The target was the WapI family immunity protein from Bacteroides heparinolyticus.

Target sequence: MKAMWLKLNLEGIDFHLQISKYRKSTHENWDDEWCEVDLTLQAKEWLNYLIISDETLLAAEVEEIRDKIDALLNDKLDKPEKIEFIEPDFELHLHSKEDIRKNPDIVYVKPGCEIADIDMDFQVSFWNRDGGLSANRLLLSFGREDLEILLCYLRYITGIVDDHDEMVHRLISEGCLYG

Starting binder sequence: RIFKNLSPPDELPSLERIMALIEKMIAQTDDPEVLEKLLEQLEEVEEEYDDLAEFMEENPEVVRRRR

Backbone model:
Amino acid sequence: MKAMWLKLNLEGIDFHLQISKYRKSTHENWDDEWCEVDLTLQAKEWLNYLIISDETLLAAEVEEIRDKIDALLNDKLDKPEKIEFIEPDFELHLHSKEDIRKNPDIVYVKPGCEIADIDMDFQVSFWNRDGGLSANRLLLSFGREDLEILLCYLRYITGIVDDHDEMVHRLISEGCLYG
Amino acid sequence: RIFKNLSPPDELPSLERIMALIEKMIAQTDDPEVLEKLLEQLEEVEEEYDDLAEFMEENPEVVRRRR
């Protein structure tokens, strides 16, 4: 079977993600059903970063990402949440809708901009050449539309939707999903 | 051993995440056999955490990070 890739353009960064070898977790063993994750980040002349990594996410962790993004998109996340993983190649910071007028540091709000919409930061960690984690991070911002595409991808690779799904078909035709 | 390329200071947070995952799985199961397996796994990971934490106390130069 062909592995499916996700492609997004995140404000000029080409984001390519593949999660493969997914099998549903039995929840009887913490280290059961590891996925492979391949991530490529490219921006013209200043960024070319690649992770090709076996055993980067557990199936249970992939399922948590899917479920939390679904909750975020449906306004069921009532506070910001951080998803951290056993392998620390990246982490996700989910931001629910916020009435910015409640922030005491904000002194002016444009009419019509009182509610900040949802978003997510995809924070990438870098590895030092000698091993271990660098203190440097790259933050990639996902807006609502990016999150809708990512959710569809995660639903596809976890088997909730398949090739008959209307959104899957559309995203393939647009080049956001490919294989 | 458990982790691909982590050094000891970075392993403790990841071991904490494993323990949190096991505790979540324990909370979600009502099968006694699965519960027993998960409790054994939790004990193994807690022992690894304690051994590593003790190692780092005895070797403070390993704990110091450039940043």

All structures were computational models, and all binding outcomes were predicted by scoring them rather than measured.

## Trial 1: Met25Phe

Met25, in the binder's first helix, lay against target His27 and Trp30. Its replacement with phenylalanine was favored by the calculation, and this design became the incumbent, the best so far and the basis for further changes. Phe25 touched target His27 and Ala60, suggesting that a broad, rigid, nonpolar ring suited this patch better than a flexible chain.

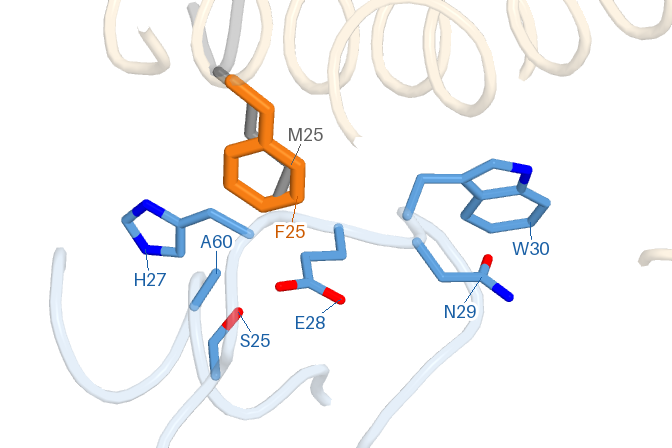
Met25Phe near target His27, Trp30 and Ala60, with the old side chain gray, the new one orange and target residues blue. These views use one predicted model apiece and draw its polar contacts as dashes; some don't hold up in repeat predictions, and the text doesn't count them.

## Trial 2: Ile22Val

Ile22Val shortened a first-helix side chain that rested on target Trp30. Predicted binding was essentially unchanged, and the incumbent stayed. Valine still reached Trp30, so the missing carbon was apparently dispensable. Elsewhere, binder Lys4 lost a backbone hydrogen bond to target Glu87.

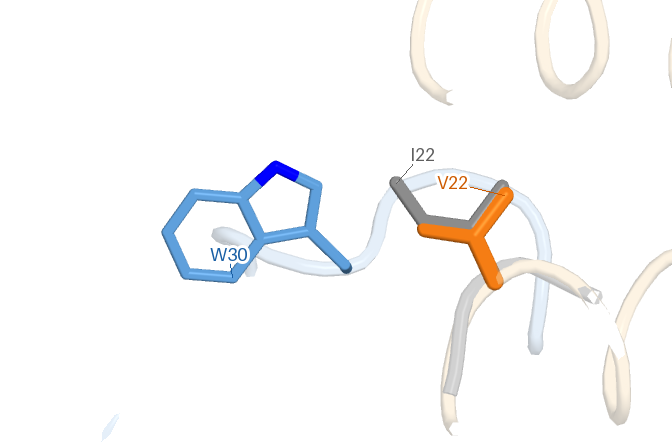
Ile22Val beside target Trp30.

## Trial 3: Ile18Met, Ile22Gly and Gln28Met

All three replacements fell in the first helix. Binder Ile18 contacted target Trp30 and Ile86, Ile22 also touched Trp30, and Gln28 hydrogen-bonded to target His27. The calculation strongly disfavored the combination, which was discarded. No reliable bound arrangement emerged, so new contacts could not be assigned. Glycine removes the nonpolar surface that valine had preserved and tends to destabilize helices, making it a plausible but unisolated cause.

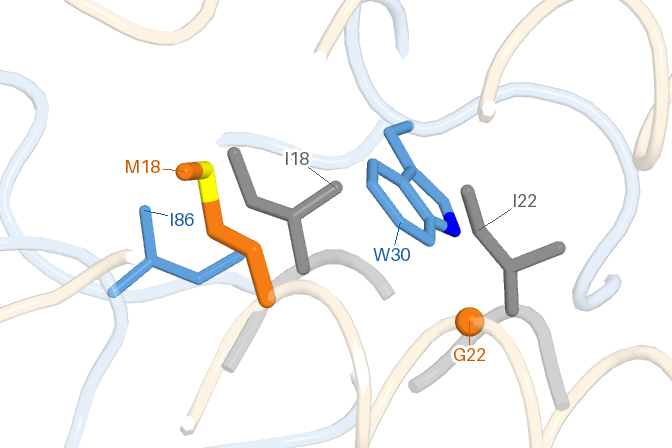
Ile18Met and Ile22Gly with target Trp30 and Ile86.

## Trial 4: Ile18Lys and Phe25His

In the incumbent, Ile18 sat against target Trp30 and Ile86, and Phe25 against target His27 and Ala60. Replacing both was predicted to impair binding severely, and neither change was kept. The model could not place this binder with confidence. Charged and polar groups are costly to remove from water, so either replacement may have spoiled the first helix's nonpolar face.

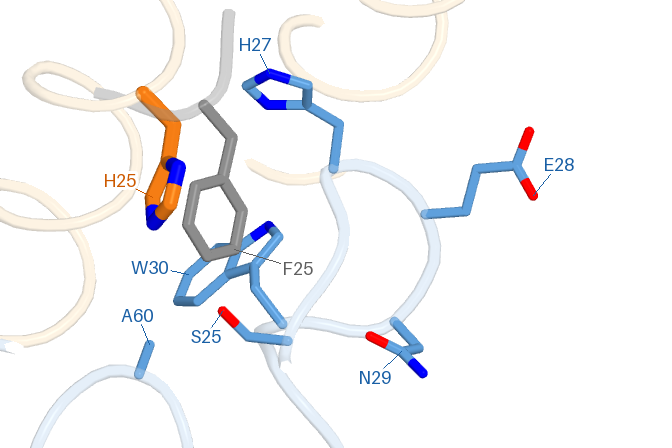
Phe25His among target His27, Trp30 and Ala60.

## Trial 5: Leu6Ile, Ser7Leu and Arg67Ser

In the binder's N-terminal loop, Leu6 touched target Pro88 and Trp127, while Ser7 grazed target Gly132. The binder's last residue, Arg67, brushed target Asn128 and Ser134. The variant scored about level with the incumbent, which remained.

Ile6 kept leucine's partners, Leu7 met target Gly131 and Gly132, and Ser67 had no lasting contact. Binder Arg1 gained contacts with target Trp30, Trp34 and Glu87, while binder Lys4 lost its backbone bond to Glu87. Extra contacts evidently did not guarantee a better prediction.

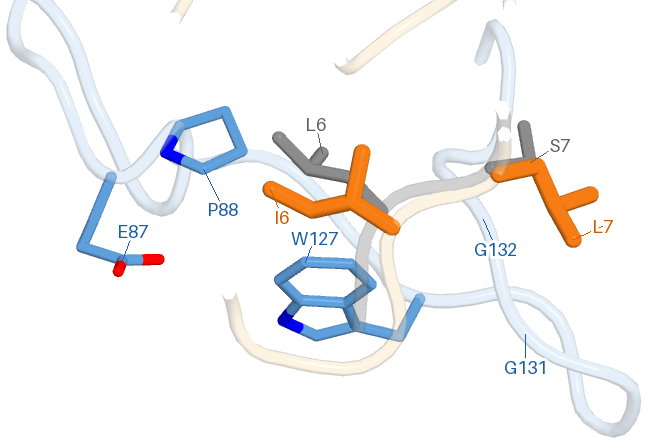
Leu6Ile and Ser7Leu near target Pro88, Trp127, Gly131 and Gly132.

## Trial 6: Leu6Met

Binder Leu6, the loop residue against target Pro88 and Trp127, was next replaced alone. The calculation was indifferent to methionine, so leucine stayed. Met6 retained both partners and also reached target Glu87. The site appeared to accept nonpolar side chains of similar size, whatever their branching.

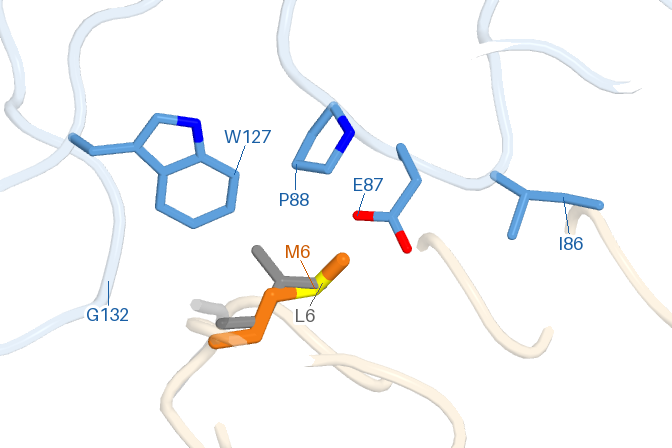
Leu6Met with target Glu87, Pro88 and Trp127.

## Trial 7: Ile18Met, Phe25Met and Gln28Glu

Along the first helix, Ile18 met target Trp30 and Ile86, Phe25 met target His27 and Ala60, and Gln28 hydrogen-bonded to that same histidine. The triple replacement was far inferior by the score and was dropped.

Binder Met18 and Glu28 preserved their predecessors' contacts, while Met25 touched His27 and Trp30 but not Ala60. Among other shifts, binder Leu21 lost target Trp30, and binder Gln41 traded a hydrogen bond to the target's Glu28 backbone for one to Asn29. The flexible methionines may have loosened the fit, though the contacts did not fully explain so large a decline.

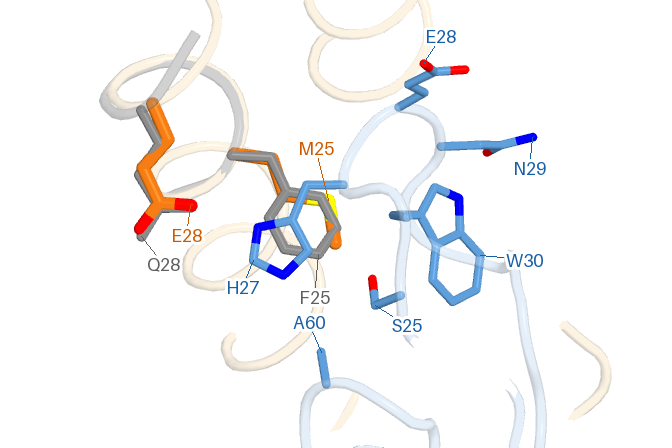
Phe25Met and Gln28Glu near target His27, Trp30 and Ala60.

## Trial 8: Ser7Gly, Leu21Phe and Arg65Lys

Leu21 in the first helix leaned on target Trp30, whereas binder loop residues Ser7 and Arg65 only skimmed target Gly132 and Gly131, respectively. These replacements were heavily disfavored by the calculation, leaving the incumbent in place. The variant had no dependable binding geometry. A bulky ring at position 21 might have crowded Trp30, although the loop changes could also have contributed.

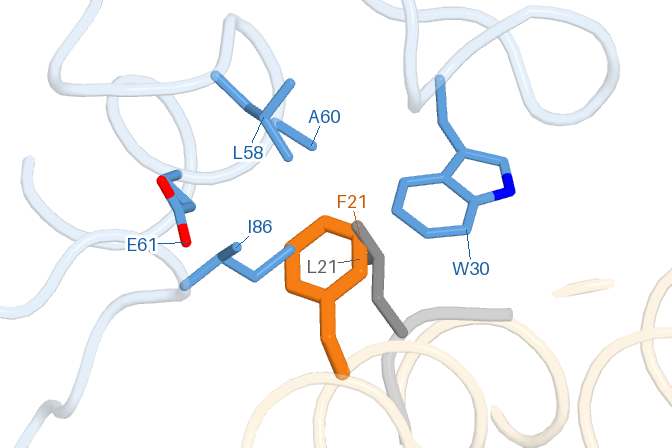
Leu21Phe amid target Trp30, Leu58, Ala60 and Ile86.

## Trial 9: Ile2Lys and Pro13Lys

Binder Ile2, in the N-terminal loop, touched target Trp30, while Pro13, in the first helix, had no consistent partner. The two lysines were predicted to improve binding and entered the incumbent.

Lys2 formed a salt bridge with target Asp89, made a backbone hydrogen bond to Glu87 and lay against Trp127. Binder Lys4 and Asn5 gave up their contacts with Glu87 and Trp127, respectively. Lysine's charged tip and hydrocarbon stem plausibly suited an acid beside an aromatic ring. Lys13 found no stable contact, but removing proline may have helped the helix, so the credit could not be divided.

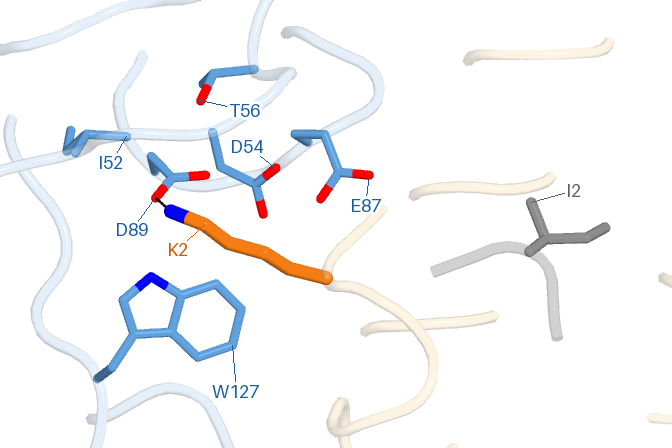
Ile2Lys near target Glu87, Asp89 and Trp127, with the old binder laid onto the new pose.

## Trial 10: Lys2Asn, Gln41Met and Val45Phe

Binder Lys2 engaged target Glu87, Asp89 and Trp127. In the second helix, Gln41 hydrogen-bonded to the target backbone at Glu28 and Trp30 and touched Asn29 and Trp30, while binder Val45 scarcely reached Trp30. By the score, the variant was greatly inferior, and it was set aside.

Asn2 only grazed Glu87, Met41 kept just Asn29, and Phe45 settled against Trp30. Asparagine lacks lysine's charge and methionine lacks glutamine's amide, so lost polar bonds at either site probably mattered.

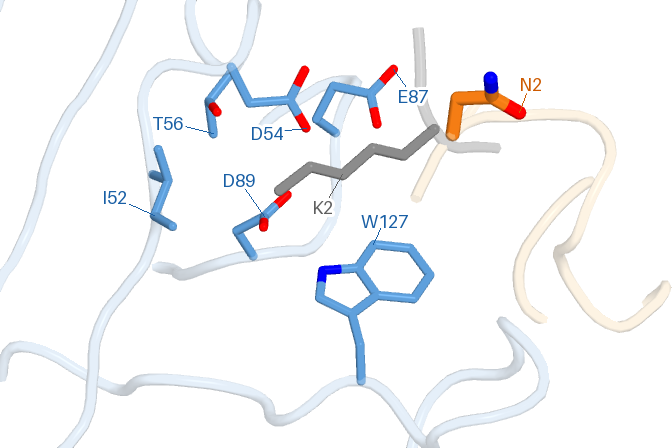
Lys2Asn with target Glu87, Asp89 and Trp127.

## Trial 11: Phe3Trp and Gln28Glu

Binder Phe3 made glancing contact from the loop with target Ile86 and Glu87, and binder Gln28 hydrogen-bonded to target His27. The pair of replacements made little predicted difference and was not adopted. Trp3 lay more fully against Ile86 and Glu87, adding a backbone hydrogen bond to the latter, and binder Glu28 kept the His27 bond. Why the added contacts brought no gain was unclear.

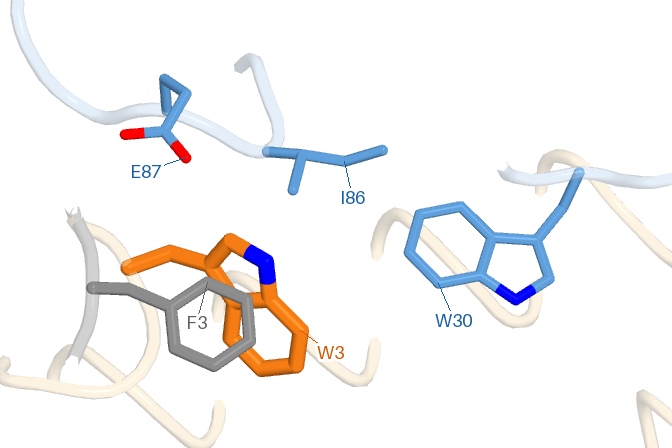
Phe3Trp beside target Trp30, Ile86 and Glu87.

## Trial 12: Phe3Ile and Val45Ile

Both binder positions were marginal, with Phe3 brushing target Ile86 and Glu87 and Val45 brushing target Trp30. The calculation neither favored nor disfavored the isoleucines, and the incumbent stood. Ile3 had no persistent contact, whereas Ile45 rested on Trp30. Either both changes mattered little or their effects cancelled.

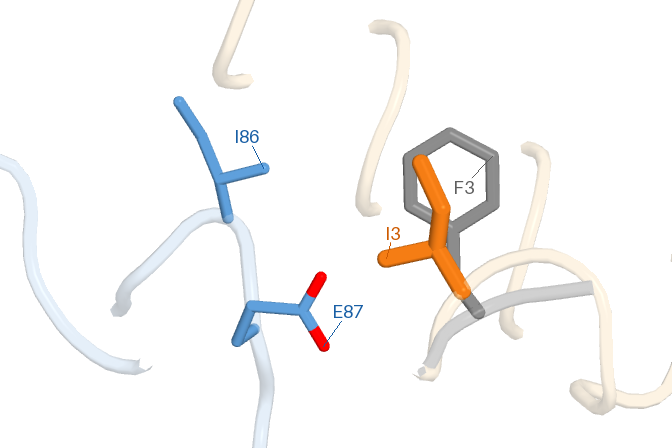
Phe3Ile near target Ile86 and Glu87.

## Trial 13: Arg1Lys, Phe3His and Phe25Val

Binder Arg1 formed a salt bridge with target Asp31 and touched Trp34. Binder Phe3 skimmed target Ile86 and Glu87, and Phe25 now contacted target His27, Trp30 and Ala60. A large impairment of binding was predicted, so the replacements were rejected. No trustworthy placement was found. Valine is short and a modest helix former, so losing the ring at position 25 was a reasonable suspect, though it was not tested alone here.

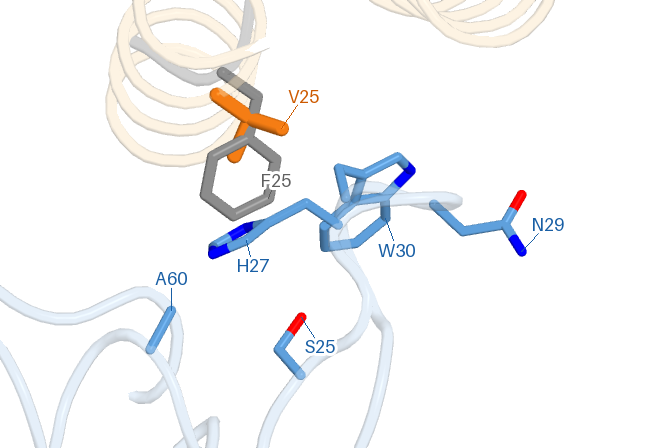
Phe25Val with target His27, Trp30 and Ala60.

## Trial 14: Arg1Pro, Phe3Trp and Arg17Leu

Binder Arg1 engaged target Asp31 and Trp34, and Phe3 lightly touched target Ile86 and Glu87. Arg17, in the first helix, lay along target Glu84, Phe85 and Ile86, with a salt bridge to Glu84. The calculation favored this trio of replacements, and all were carried forward.

Pro1 contacted target Trp34, Glu55 and Glu87. Trp3 spanned target Trp30, Ile86 and Glu87, with a backbone hydrogen bond to Glu87. Leu17 kept arginine's neighbors without the salt bridge, while binder Asp10 and Ser14 settled against target Leu133 and Ile86, respectively. A closer nonpolar fit may have outweighed the lost charge pairs. Since Phe3Trp had brought no gain alongside Gln28Glu, the benefit probably involved Pro1, Leu17 or the combination.

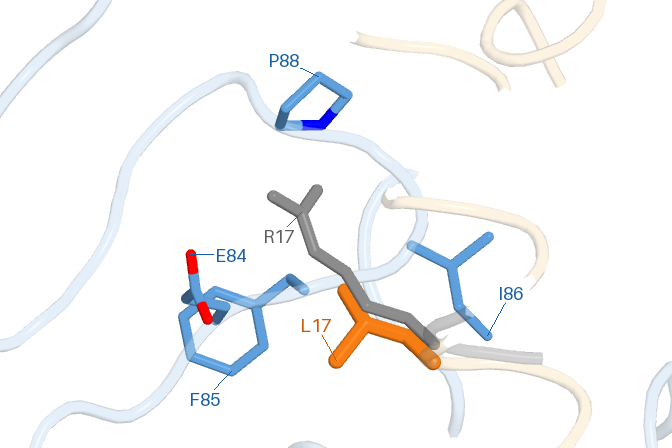
Arg17Leu beside target Glu84, Phe85 and Ile86.

## Trial 15: Val34Leu and Leu35Ile

In the second helix, Val34 touched target Glu28, and Leu35 had no regular partner. The variant was comparable by the score, so the incumbent was retained. Leu34 still met Glu28, Ile35 stayed off the interface, and binder Leu38 lost its Glu28 contact. This edge seemed tolerant of modest changes in shape.

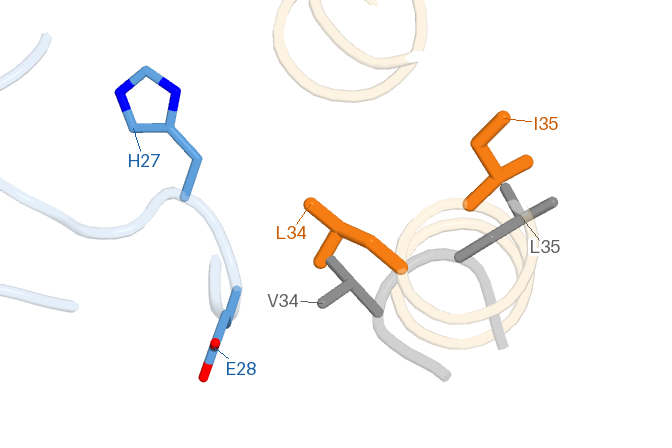
Val34Leu and Leu35Ile near target His27 and Glu28.

## Trial 16: Gln28Asp, Leu38Phe and Gln41Leu

Binder Gln28 hydrogen-bonded to target His27, and Leu38 rested on target Glu28. Binder Gln41 touched target Trp30 and hydrogen-bonded to Asn29 and the backbone of Glu28 and Trp30. The replacements were predicted to impair binding and were not kept.

Asp28 lost hold of His27, Phe38 shifted to His27 and Asn29, and Leu41 merely touched Asn29. Binder Lys37 exchanged its salt bridge with target Glu28 for a bond to that residue's backbone. The loss of both glutamines' hydrogen bonds offered a likely explanation, although no replacement was isolated.

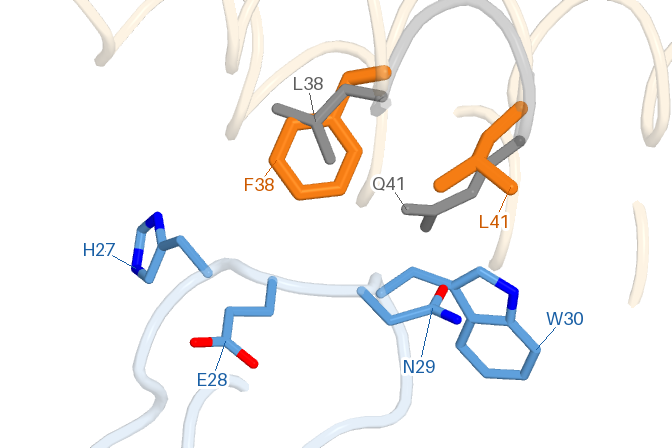
Gln41Leu and Leu38Phe with target His27, Glu28, Asn29 and Trp30.

## Trial 17: Lys24Arg

Lys24, in the first helix, had no sustained contact with the target. Arginine left predicted binding about the same and was not retained. It formed a salt bridge with target Glu64, but such pairs often contribute little when water competes for both charges, as may have happened here.

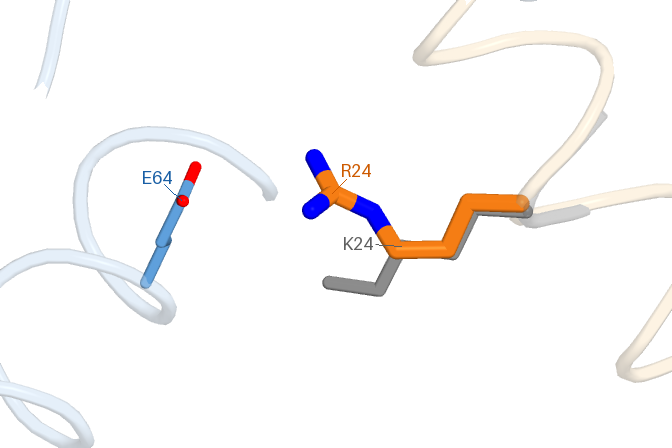
Lys24Arg beside target Glu64.

## Trial 18: Glu40Ala

Glu40, in the second helix, lacked a stable target partner. The calculation showed no clear preference for alanine, and the incumbent held. Ala40 also stayed clear of the target, and its compatibility with helices probably made the change easy to absorb.

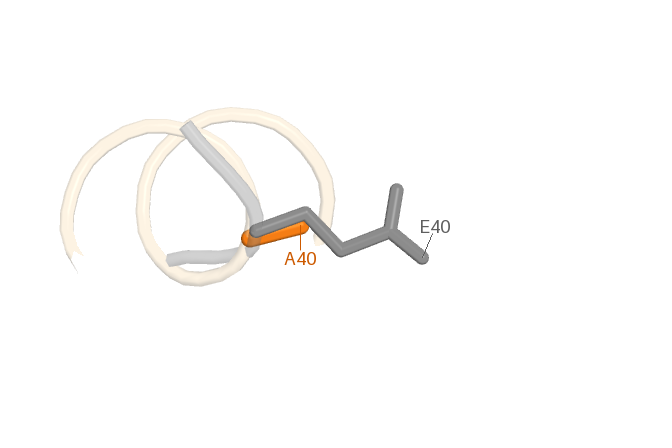
Glu40Ala, with no target residue close enough to be drawn.

## The resulting design

The best design came from trial 14 and was far superior to the start by the score. It carried Arg1Pro, Ile2Lys, Phe3Trp, Pro13Lys, Arg17Leu and Met25Phe.

Final binder sequence: PKWKNLSPPDELKSLELIMALIEKFIAQTDDPEVLEKLLEQLEEVEEEYDDLAEFMEENPEVVRRRR

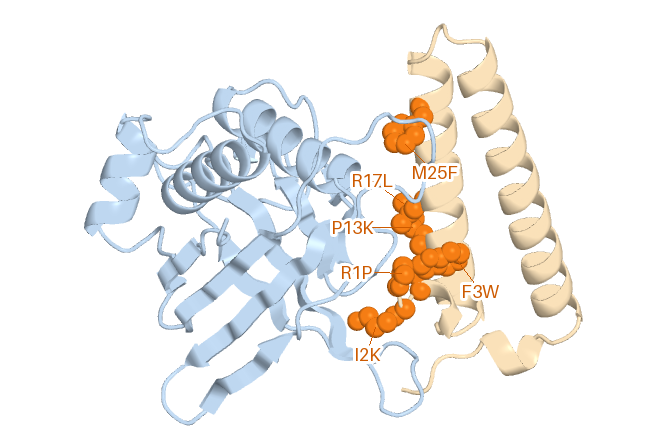
The final complex, with the target pale blue, the binder pale orange and side chains that differ from the start as orange spheres.

In this confidently modelled interface, the predictions favored a nonpolar helical face over target Trp30 and Ile86, built from binder Leu17, Ile18, Leu21 and Ile22 and extended toward target His27 and Ala60 by Phe25. That phenylalanine was the only gain traced to a single replacement. On the second helix, they favored keeping Gln41, whose amide could hydrogen-bond to the target's loop from Glu28 to Trp30.

The favored N-terminal loop placed Pro1 against target Trp34, a positive Lys2 beside target Asp89 and Trp127, and an aromatic Trp3 across target Trp30 and Ile86. Position 6 accepted leucine, isoleucine or methionine. In the final model, binder Lys13 and Lys37 also paired with target Glu84 and Glu28, respectively.

The predictions argued against glycine at 22, lysine or methionine at 18, a bulky ring at 21, smaller or polar residues at 25, and removing the charge at 2 or the amide at 41, although these warnings came mostly from combined replacements. Added contacts at 7, 24 or 45 brought no evident gain. Above all, the calculation favored a close nonpolar fit around target Trp30 and Ile86, with the polar anchors on either side intact.